The target is an MbtH-like domain-containing protein from Actinomycetes, or possibly one domain of it: MPFESCEDFVVVRNHEDQYSLWPTDLPMPQGWVKEPKNGSREDCLAYIEENWTDMRPRGLRQATTAPSAD

The starting antibody Fv, with its heavy (VH) and light (VL) chains each numbered sequentially: VH: EVQLVESGPALVKPTQTLTLTCSFSGFSSIDSAKIISWIRQPPGKALEWLALIIIFEDDFYITYSSSLKTRLTISKDTSKSQVVLTMTNMDPVDTATYYCARIARDRIRKTYQIELWGRGTLVTVSS VL: QPVLTQPPSASGTPGQRVTISCSGSSSSFARLAISWYQQVPGTAPKLLIYGNDQRLSGVPDRFSGSKSATSASLAISGLQSEDEADYYCAAVINSDKMIVVFGGGTKLTVL

Predicted structure:
């Protein structure tokens, strides 16, 4: 096949401090920003494992674990 | 092997909302983005691009034709391997064959093109 | 967004060579990867040429594509009656947004 999957990914993070992968040559998904990590799927997943320590959305974390700054 | 099938009503009344479904299968690589585009063609007229969605993992990116974006919504249902297009306020000028299509990445050049078209579904908007 | 302009019609006799042009007035045209689609009456379009000049597997080698900074061409040599169809050039533009642009189409008549 002359058409193939992507080989290079970027780690992305949303406003809820959740992490994901995205192909580097595609336009950014709305609501996500780039992290300073590109590479293979394996490399990106390792970065996510090191940096995403509480997988709950930020809003939930603030509501359930820490006093609100309201 | 990637396959695409459009489904939806053959007849819509003016002012109604059109809902079309593109059912897809045969995407096997976890490293492949699913890029599905909607295109229409009024009888005897040129192809007109409507919208596309890029799906990768649990995330997506959507764009719409600038001239039609206020009338279009595209969404996905990954549990059913479907992409859904809605188009509001249908008018007789919207009578067309509606296609879904797969956009694929050139391995060497890293550029994109429509690789595969569905058979299309004719939608007639009665006056 | 860029506009792709095609002649509305073209014609030739069996065995001849015919070309169909696709032009853009924007400097961004030079960076576009042009693809070409054949639409036989009553059917969906199908991909012939991608990346300006790459023929999809299974497409006869009498179809070829070329591109300059301002224009792209589809050439059909050894014209056959089954080549009578509509032909579209197109580009997928991938930048901070992804969009698709089609030419207006060219109806090819085999005389």
């Amino acid at each position: 096949m002359p058409f193939e999957s992507c080989e290079d990914f970027v780690v992305v993070r949303n406003h809820e401090d959740q992490y994901s992968l995205w192909p580097t040559d595609l336009p950014m998904p709305q609501g996500w920003v780039k992290e300073p990590k590109n590479g293979s799927r394996e490399d990106c997943l390792a970065y996510i494992e090191e940096n995403w320590t509480d997988m709950r959305p930020r809003g939930l974390r603030q509501a359930t674990t820490a006093p609100s700054a309201d | 092997e990637v396959q695409l099938v459009e489904s939806g009503p053959a007849l819509v009344k003016p002012t109604q909302t059109l809902t079309l479904t593109c059912s897809f299968s045969g995407f096997s690589s976890i490293d492949s983005a699913k890029i599905i585009s909607w295109i229409r063609q009024p009888p005897g007229k040129a192809l007109e691009w409507l919208a596309l969605i890029i799906i990768f993992e649990d995330d997506f990116y959507i764009t719409y034709s600038s001239s039609l974006k206020t009338r279009l919504t595209i969404s996905k249902d990954t549990s059913k391997s479907q992409v859904v297009l809605t188009m509001t306020n249908m008018d007789p000028v919207d009578t067309a064959t509606y296609y879904c299509a797969r956009i694929a990445r050139d391995r060497i050049r890293k550029t994109y093109q429509i690789e595969l078209w569905g058979r299309g579904t004719l939608v007639t908007v009665s006056s | 967004q860029p506009v792709l302009t095609q002649p509305p019609s073209a014609s030739g006799t069996p065995g001849q060579r015919v070309t169909i042009s696709c032009s853009g007035s924007s400097s961004s045209f030079a960076r576009l990867a042009i693809s070409w689609y054949q639409q036989v009456p009553g059917t969906a379009p199908k991909l012939l040429i991608y990346g300006n000049d790459q023929r999809l597997s299974g497409v006869p080698d009498r179809f070829s594509g070329s591109k300059s900074a301002t224009s792209a061409s589809l050439a059909i040599s050894g014209l056959q009656s089954e080549d009578e169809a509509d032909y579209y050039c197109a580009a997928v533009i991938n930048s901070d947004k992804m969009i698709v642009v089609f030419g207006g189409g060219t109806k090819l008549t085999v005389l």

All structures and binding outcomes here are computer predictions, not measurements.

Trial 1. With K to I at position 97 of the light chain, is the binder predicted to hold the target more firmly than the starting design, our first template?

Result: Yes, more firmly. Light 97 lies in CDR-L3 and only grazes target P27, whether as lysine or isoleucine. An uncharged side chain may suit the edge of a proline, but the visible changes are elsewhere. Heavy S32 and R105 gain contacts with target S5, and heavy R107 hydrogen-bonds to the backbone of target M1. Heavy I30 and D31 give up links to target R41 and C6, so the benefit may be indirect. This variant becomes the template.

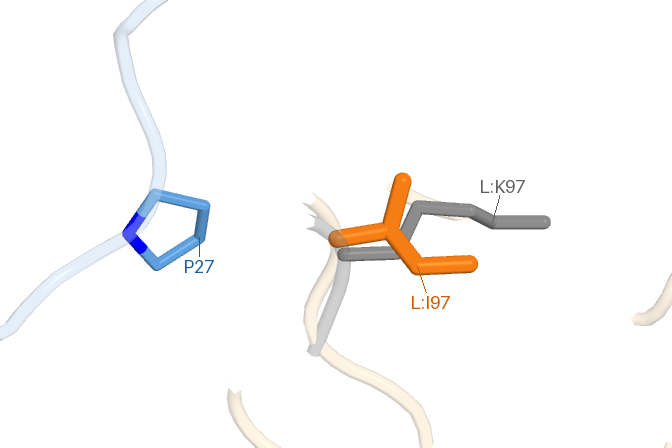
K to I at light position 97 beside target P27, with the old side chain gray, the new one orange and target residues blue. Here and below, any dashes link polar atoms that lie close in one sampled model; only those that persist from model to model count as bonds in the text.

Trial 2. What happens to predicted binding when the heavy chain carries S to D at position 29, D to N at position 31 and D to L at position 59?

Result: Binding probably stays level. In CDR-H1, heavy 29 gains a hydrogen bond to target S5. Heavy 31, previously just brushing S5, now meets target F9 and hydrogen-bonds to R41 and the C6 backbone. In CDR-H2, heavy L59 loses the aspartate's hydrogen bond to target S20 but nestles against S20, W22, P29 and W32, a largely nonpolar patch suited to leucine. Heavy R105 loses some packing, so gains and losses may cancel. The template is kept.

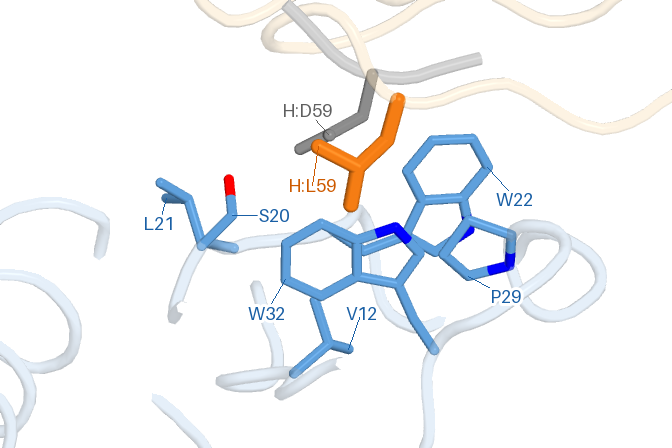
D to L at heavy position 59, with target S20, W22, P29 and W32 among the residues drawn.

Trial 3. What is the expected binding outcome of L to V at position 56 of the light chain?

Result: Probably diminished binding. Light L56, in CDR-L2, rests against the ring of target F3, while valine makes no lasting contact. Both are hydrophobic, but valine is one carbon shorter and apparently cannot reach. The leucine stays.

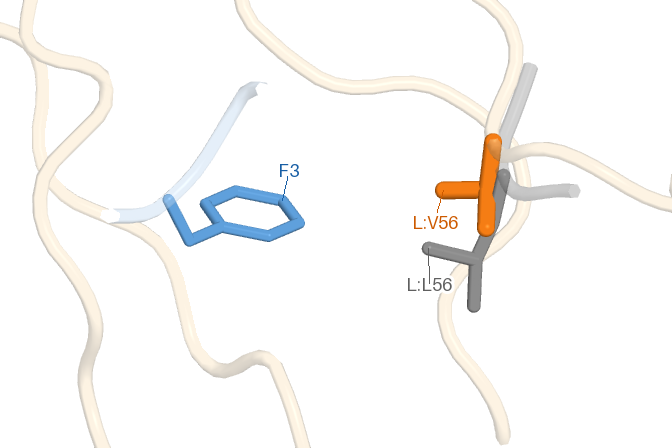
L to V at light position 56, shown with target F3.

Trial 4. Is a variant with I to S at heavy position 30, I to W at heavy position 35 and D to W at light position 96 predicted to bind more tightly or more loosely than the template?

Result: Far more loosely, and its placement on the target is too uncertain to read contacts from. In the template, heavy I30 hydrogen-bonds to target S5 through its backbone, while heavy I35 and light D96 lie just at the edge of target L26 and P27, respectively. Two bulky tryptophans could crowd these margins, but no single mutation can be blamed. All three are dropped.

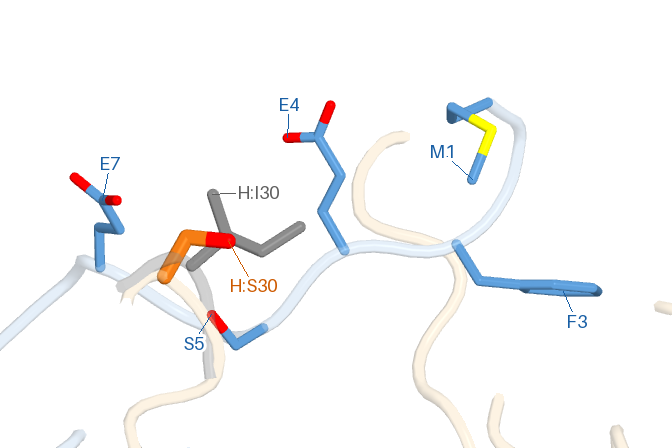
I to S at heavy position 30, shown with target M1, F3, E4, S5 and E7.

Trial 5. Is predicted binding better after F to T at position 56 of the heavy chain, or not?

Result: No, it is worse. Heavy F56, in CDR-H2, spreads its ring across target F9, L21, W22 and P23. The small, polar threonine keeps only W22 and P23, and neighboring heavy D59 loses its hydrogen bond to target S20. This hydrophobic surface seems to need a broad side chain to cover it, so the template keeps phenylalanine.

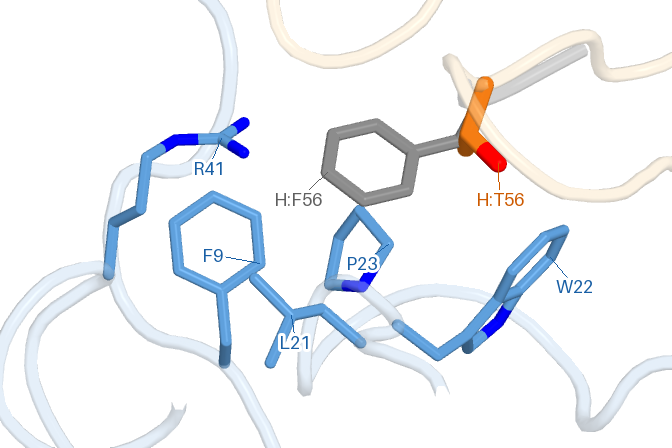
F to T at heavy position 56, shown with target F9, L21, W22, P23 and R41.

Trial 6. For predicted binding, is the combination of D to L at heavy position 59, D to G at light position 96 and I to E at light position 97 an upgrade or a downgrade?

Result: Neither; it is a sideways move. Heavy L59 again exchanges a hydrogen bond to target S20 for wider nonpolar contact that includes P29. Light 96 and 97 only skim target P27, before and after. These CDR-L3 positions may be fairly tolerant, although a loss there could be masking a gain from the leucine. The template is unchanged.

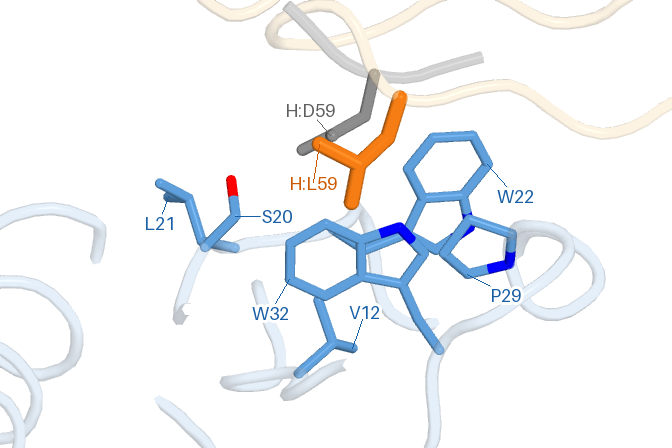
D to L at heavy position 59, alongside target V12, S20, L21, W22, P29 and W32.

Trial 7. With K to I at heavy position 34, F to E at heavy position 60 and D to G at light position 96, would the modelled binder hold the target more firmly?

Result: No, much less firmly. Heavy 34, in CDR-H1, has no stable target contact in either form, and light 96 remains at the fringe of target P27. Heavy 60, in CDR-H2, goes from lightly touching target W22, P29 and Q30 to a backbone hydrogen bond with Q30. Heavy R105 slips off target S5 and C6, which may reflect a shift in the loops, but the mutated residues' own contacts do not explain so large a drop. The set is discarded.

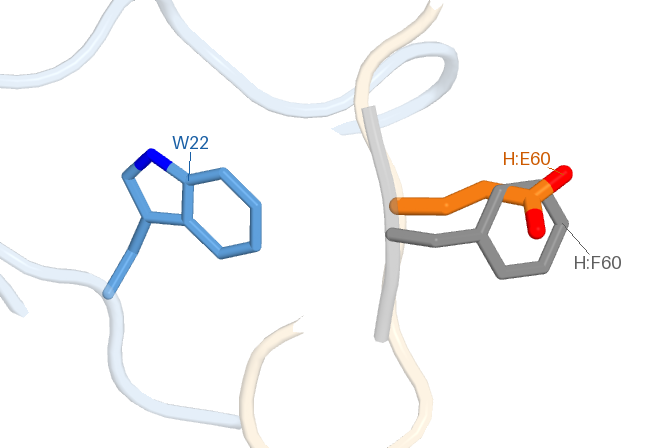
F to E at heavy position 60, shown with target W22.

Trial 8. What happens to predicted binding when the only mutation is D to N at position 31 of the heavy chain?

Result: Binding probably deteriorates sharply. Where the aspartate only brushes target S5, the asparagine lies against F9 and hydrogen-bonds to R41. However, the contacts that heavy S32, R105 and R107 gained in trial 1 disappear. Removing a negative charge near target R41 could also cost some attraction. Neither explanation is complete, since trial 2 contains the same mutation and comes out level, so its effect seems to depend on the accompanying changes. Heavy D31 is retained.

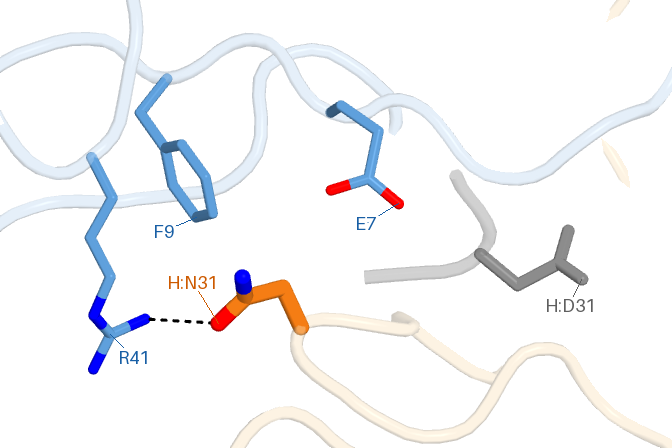
D to N at heavy position 31 with target E7, F9 and R41, the old binder superimposed on the new pose.

Trial 9. What is the expected binding outcome of S to D at position 29 of the heavy chain, by itself?

Result: Probably unchanged binding. Neither residue makes a persistent contact with the target, and the hydrogen bond to target S5 seen in trial 2 does not recur. A charge that stays clear of the interface would be expected to matter little. The template stands.

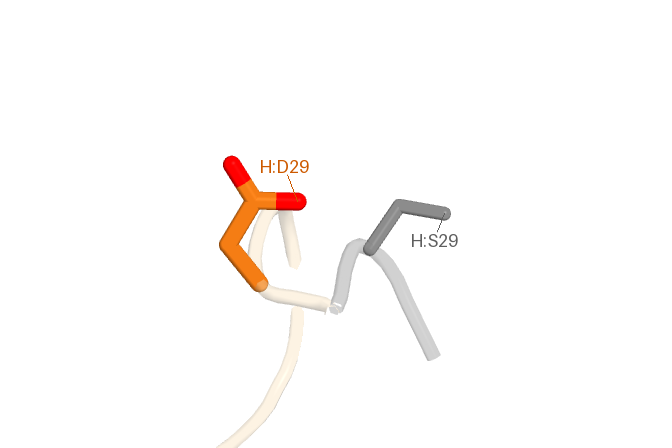
S to D at heavy position 29, with no target residue near enough to be drawn.

Trial 10. Is a variant with F to R at heavy position 56, F to M at heavy position 60 and I to S at light position 97 predicted to bind more tightly or more loosely?

Result: Much more loosely, with no reliable bound arrangement. Heavy F60 and light I97 make only glancing contacts in the template, whereas heavy F56 covers target F9, L21, W22 and P23. Putting a charged arginine on that hydrophobic surface, near target R41, is the likeliest cause and fits trial 5, though it is not tested alone. None of these mutations is kept.

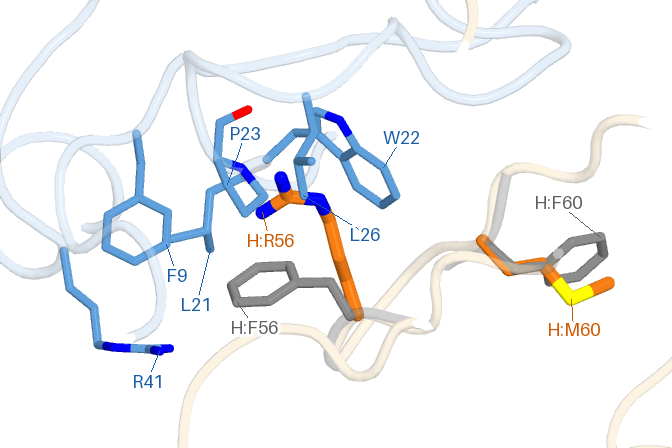
F to R at heavy position 56 and F to M at heavy position 60, overlaid on the template's pose with target F9, L21, W22, P23, L26 and R41.

Trial 11. Is predicted binding better after R to F at position 105 of the heavy chain, or not?

Result: No, it is far worse. Heavy R105, in CDR-H3, lies along target E4, S5, C6 and D25, hydrogen-bonds to the E4 backbone and forms a salt bridge with D25. Phenylalanine preserves only the backbone-to-backbone bond with E4, and heavy R107 also loses its bonds to target M1 and P2. This polar, acidic site appears to need arginine's reach and charge, which an aromatic ring cannot replace. The arginine stays.

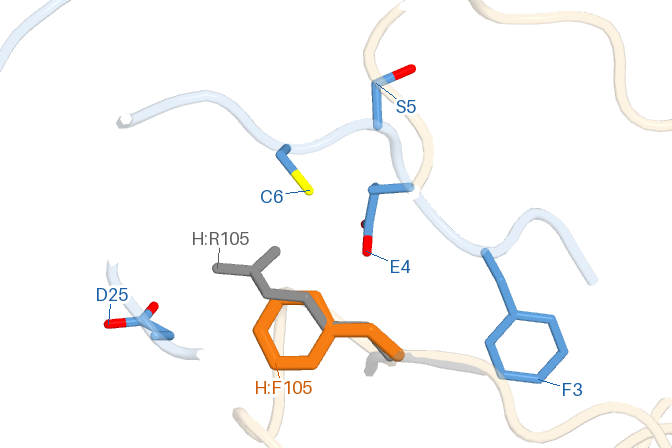
R to F at heavy position 105, shown with target F3, E4, S5, C6 and D25.

Trial 12. For predicted binding, is the heavy-chain combination of S to D at position 29, D to L at position 59 and F to E at position 60 an upgrade or a downgrade?

Result: An upgrade. Heavy L59 again trades the bond to target S20 for packing on S20, W22, P29 and W32. Heavy E60, like the phenylalanine before it, only skirts target W22, P29 and Q30. Heavy D29 comes near target E7, an unpromising pairing of like charges, while heavy D31 gains a backbone hydrogen bond to target R41.

Leucine's fit against the tryptophans is a plausible contributor, but it also appears in two level trials and is never tested alone. Heavy D29 is neutral by itself, and heavy E60 is also part of the steep loss in trial 7. The credit therefore goes to the combination, and all three mutations enter the template.

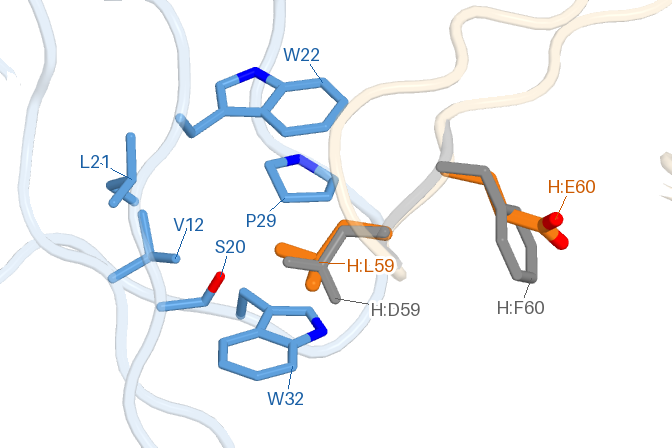
D to L at heavy position 59 and F to E at heavy position 60, with target S20, W22, P29 and W32 among the residues drawn.

Trial 13. With Y to F at position 50 of the light chain, would the binder be predicted to hold the target more firmly?

Result: No, about as firmly as before. This framework tyrosine sits against target F3. Phenylalanine does the same and also touches target P2. The ring seems to do the work, with little help from the hydroxyl. The template keeps its tyrosine.

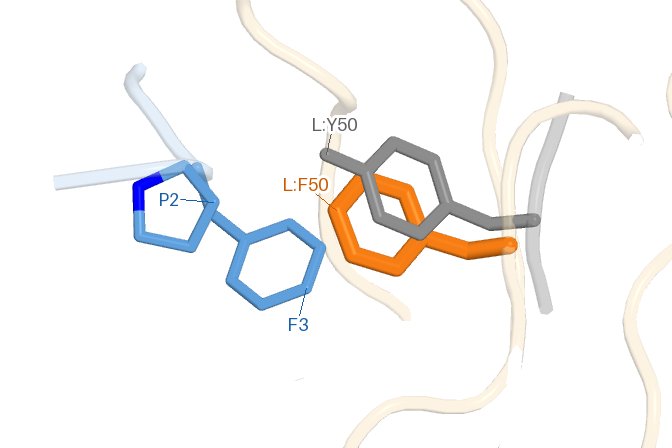
Y to F at light position 50, shown with target P2 and F3.

Trial 14. What happens to predicted binding when the heavy chain carries A to M at position 33?

Result: Binding probably deteriorates. Heavy A33, in CDR-H1, sits just within reach of target S5, P23 and L26. Methionine makes fuller contact with L26, but heavy D31, S32 and R105 lose hydrogen bonds to target R41, S5 and E4, respectively. The longer side chain may wedge its neighbors out of place. The alanine is kept.

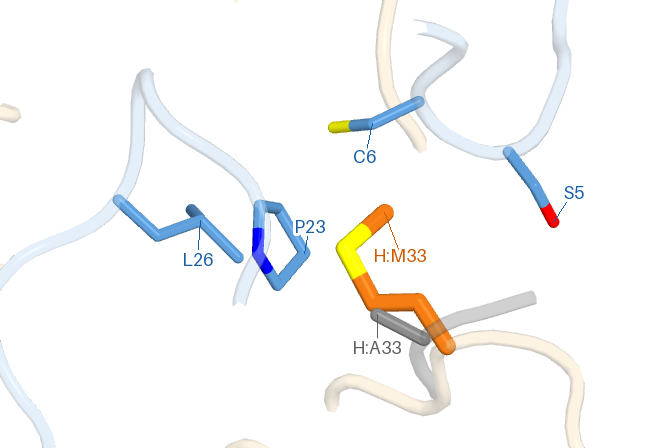
A to M at heavy position 33, shown with target S5, C6, P23 and L26.

Trial 15. What is the expected binding outcome of R to A at heavy position 105, Y to R at heavy position 112 and Y to M at light position 50?

Result: Probably diminished binding. Heavy A105 retains none of the arginine's contacts with target E4, S5, C6 and D25. Also in CDR-H3, heavy R112 takes over the salt bridge to D25 but gives up the tyrosine's packing on D25 and L26. Light M50 loses hold of target F3, as does heavy A104. The mutations cannot be weighed separately, but relocating the salt bridge apparently does not make up for these losses. The template is unchanged.

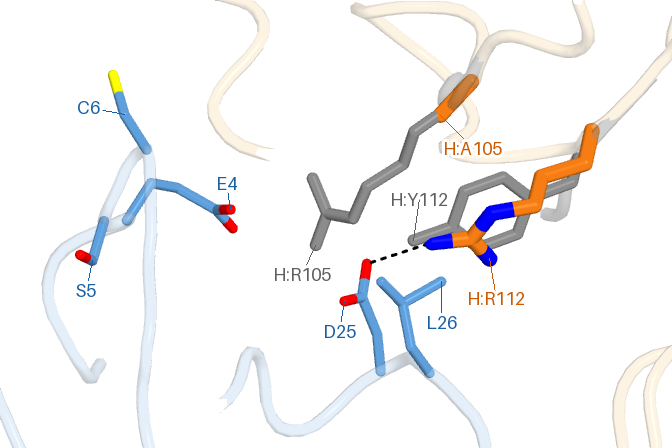
R to A at heavy position 105 and Y to R at heavy position 112, shown with target E4, S5, C6, D25 and L26.

The best design overall comes from trial 12. It carries K to I at light position 97, together with S to D at position 29, D to L at position 59 and F to E at position 60 of the heavy chain. It is predicted to bind far better than the starting design, and its interface is modelled with confidence.

Its sequence is: VH: EVQLVESGPALVKPTQTLTLTCSFSGFSDIDSAKIISWIRQPPGKALEWLALIIIFEDLEYITYSSSLKTRLTISKDTSKSQVVLTMTNMDPVDTATYYCARIARDRIRKTYQIELWGRGTLVTVSS VL: QPVLTQPPSASGTPGQRVTISCSGSSSSFARLAISWYQQVPGTAPKLLIYGNDQRLSGVPDRFSGSKSATSASLAISGLQSEDEADYYCAAVINSDIMIVVFGGGTKLTVL

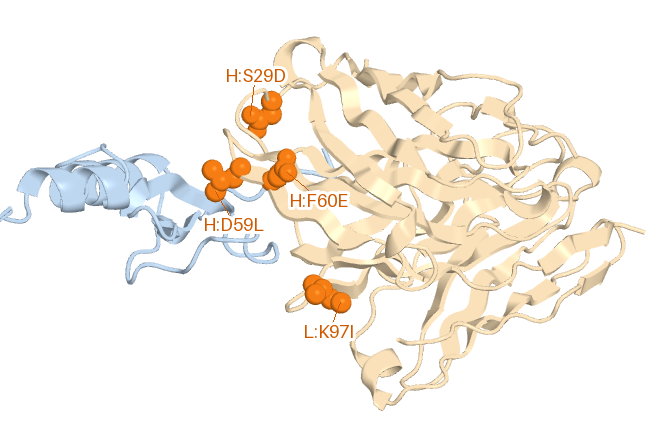
The whole final complex, with the target pale blue, the binder pale orange and side chains that differ from the start as orange spheres.

What does this target want from a binder? The predictions favor broad nonpolar cover of the surface around target W22. A large aromatic at heavy 56 spans target F9, L21, W22 and P23, with heavy I54 and Y61 packing nearby. Leucine at heavy 59 fits against target W22 and W32, though it is favored only in combination with heavy D29 and E60.

At the target's acidic residues, the predictions favor arginine at heavy 105, linking the E4 backbone to D25. Heavy R107 holds the target's N-terminal backbone, and heavy Y112 meets D25 and L26. Target F3 is best served by leucine's reach at light 56 and an aromatic ring at light 50, either tyrosine or phenylalanine. Near target R41, the best design keeps acidic heavy D31 and E57, and beside target P27, isoleucine is preferred to lysine at light 97.

The predictions argue against shortening heavy 56 or light 56, replacing heavy R105, enlarging heavy A33, or neutralizing heavy D31 on its own. They also suggest caution with bulky additions at the margins, since a new contact can come at the cost of several established ones.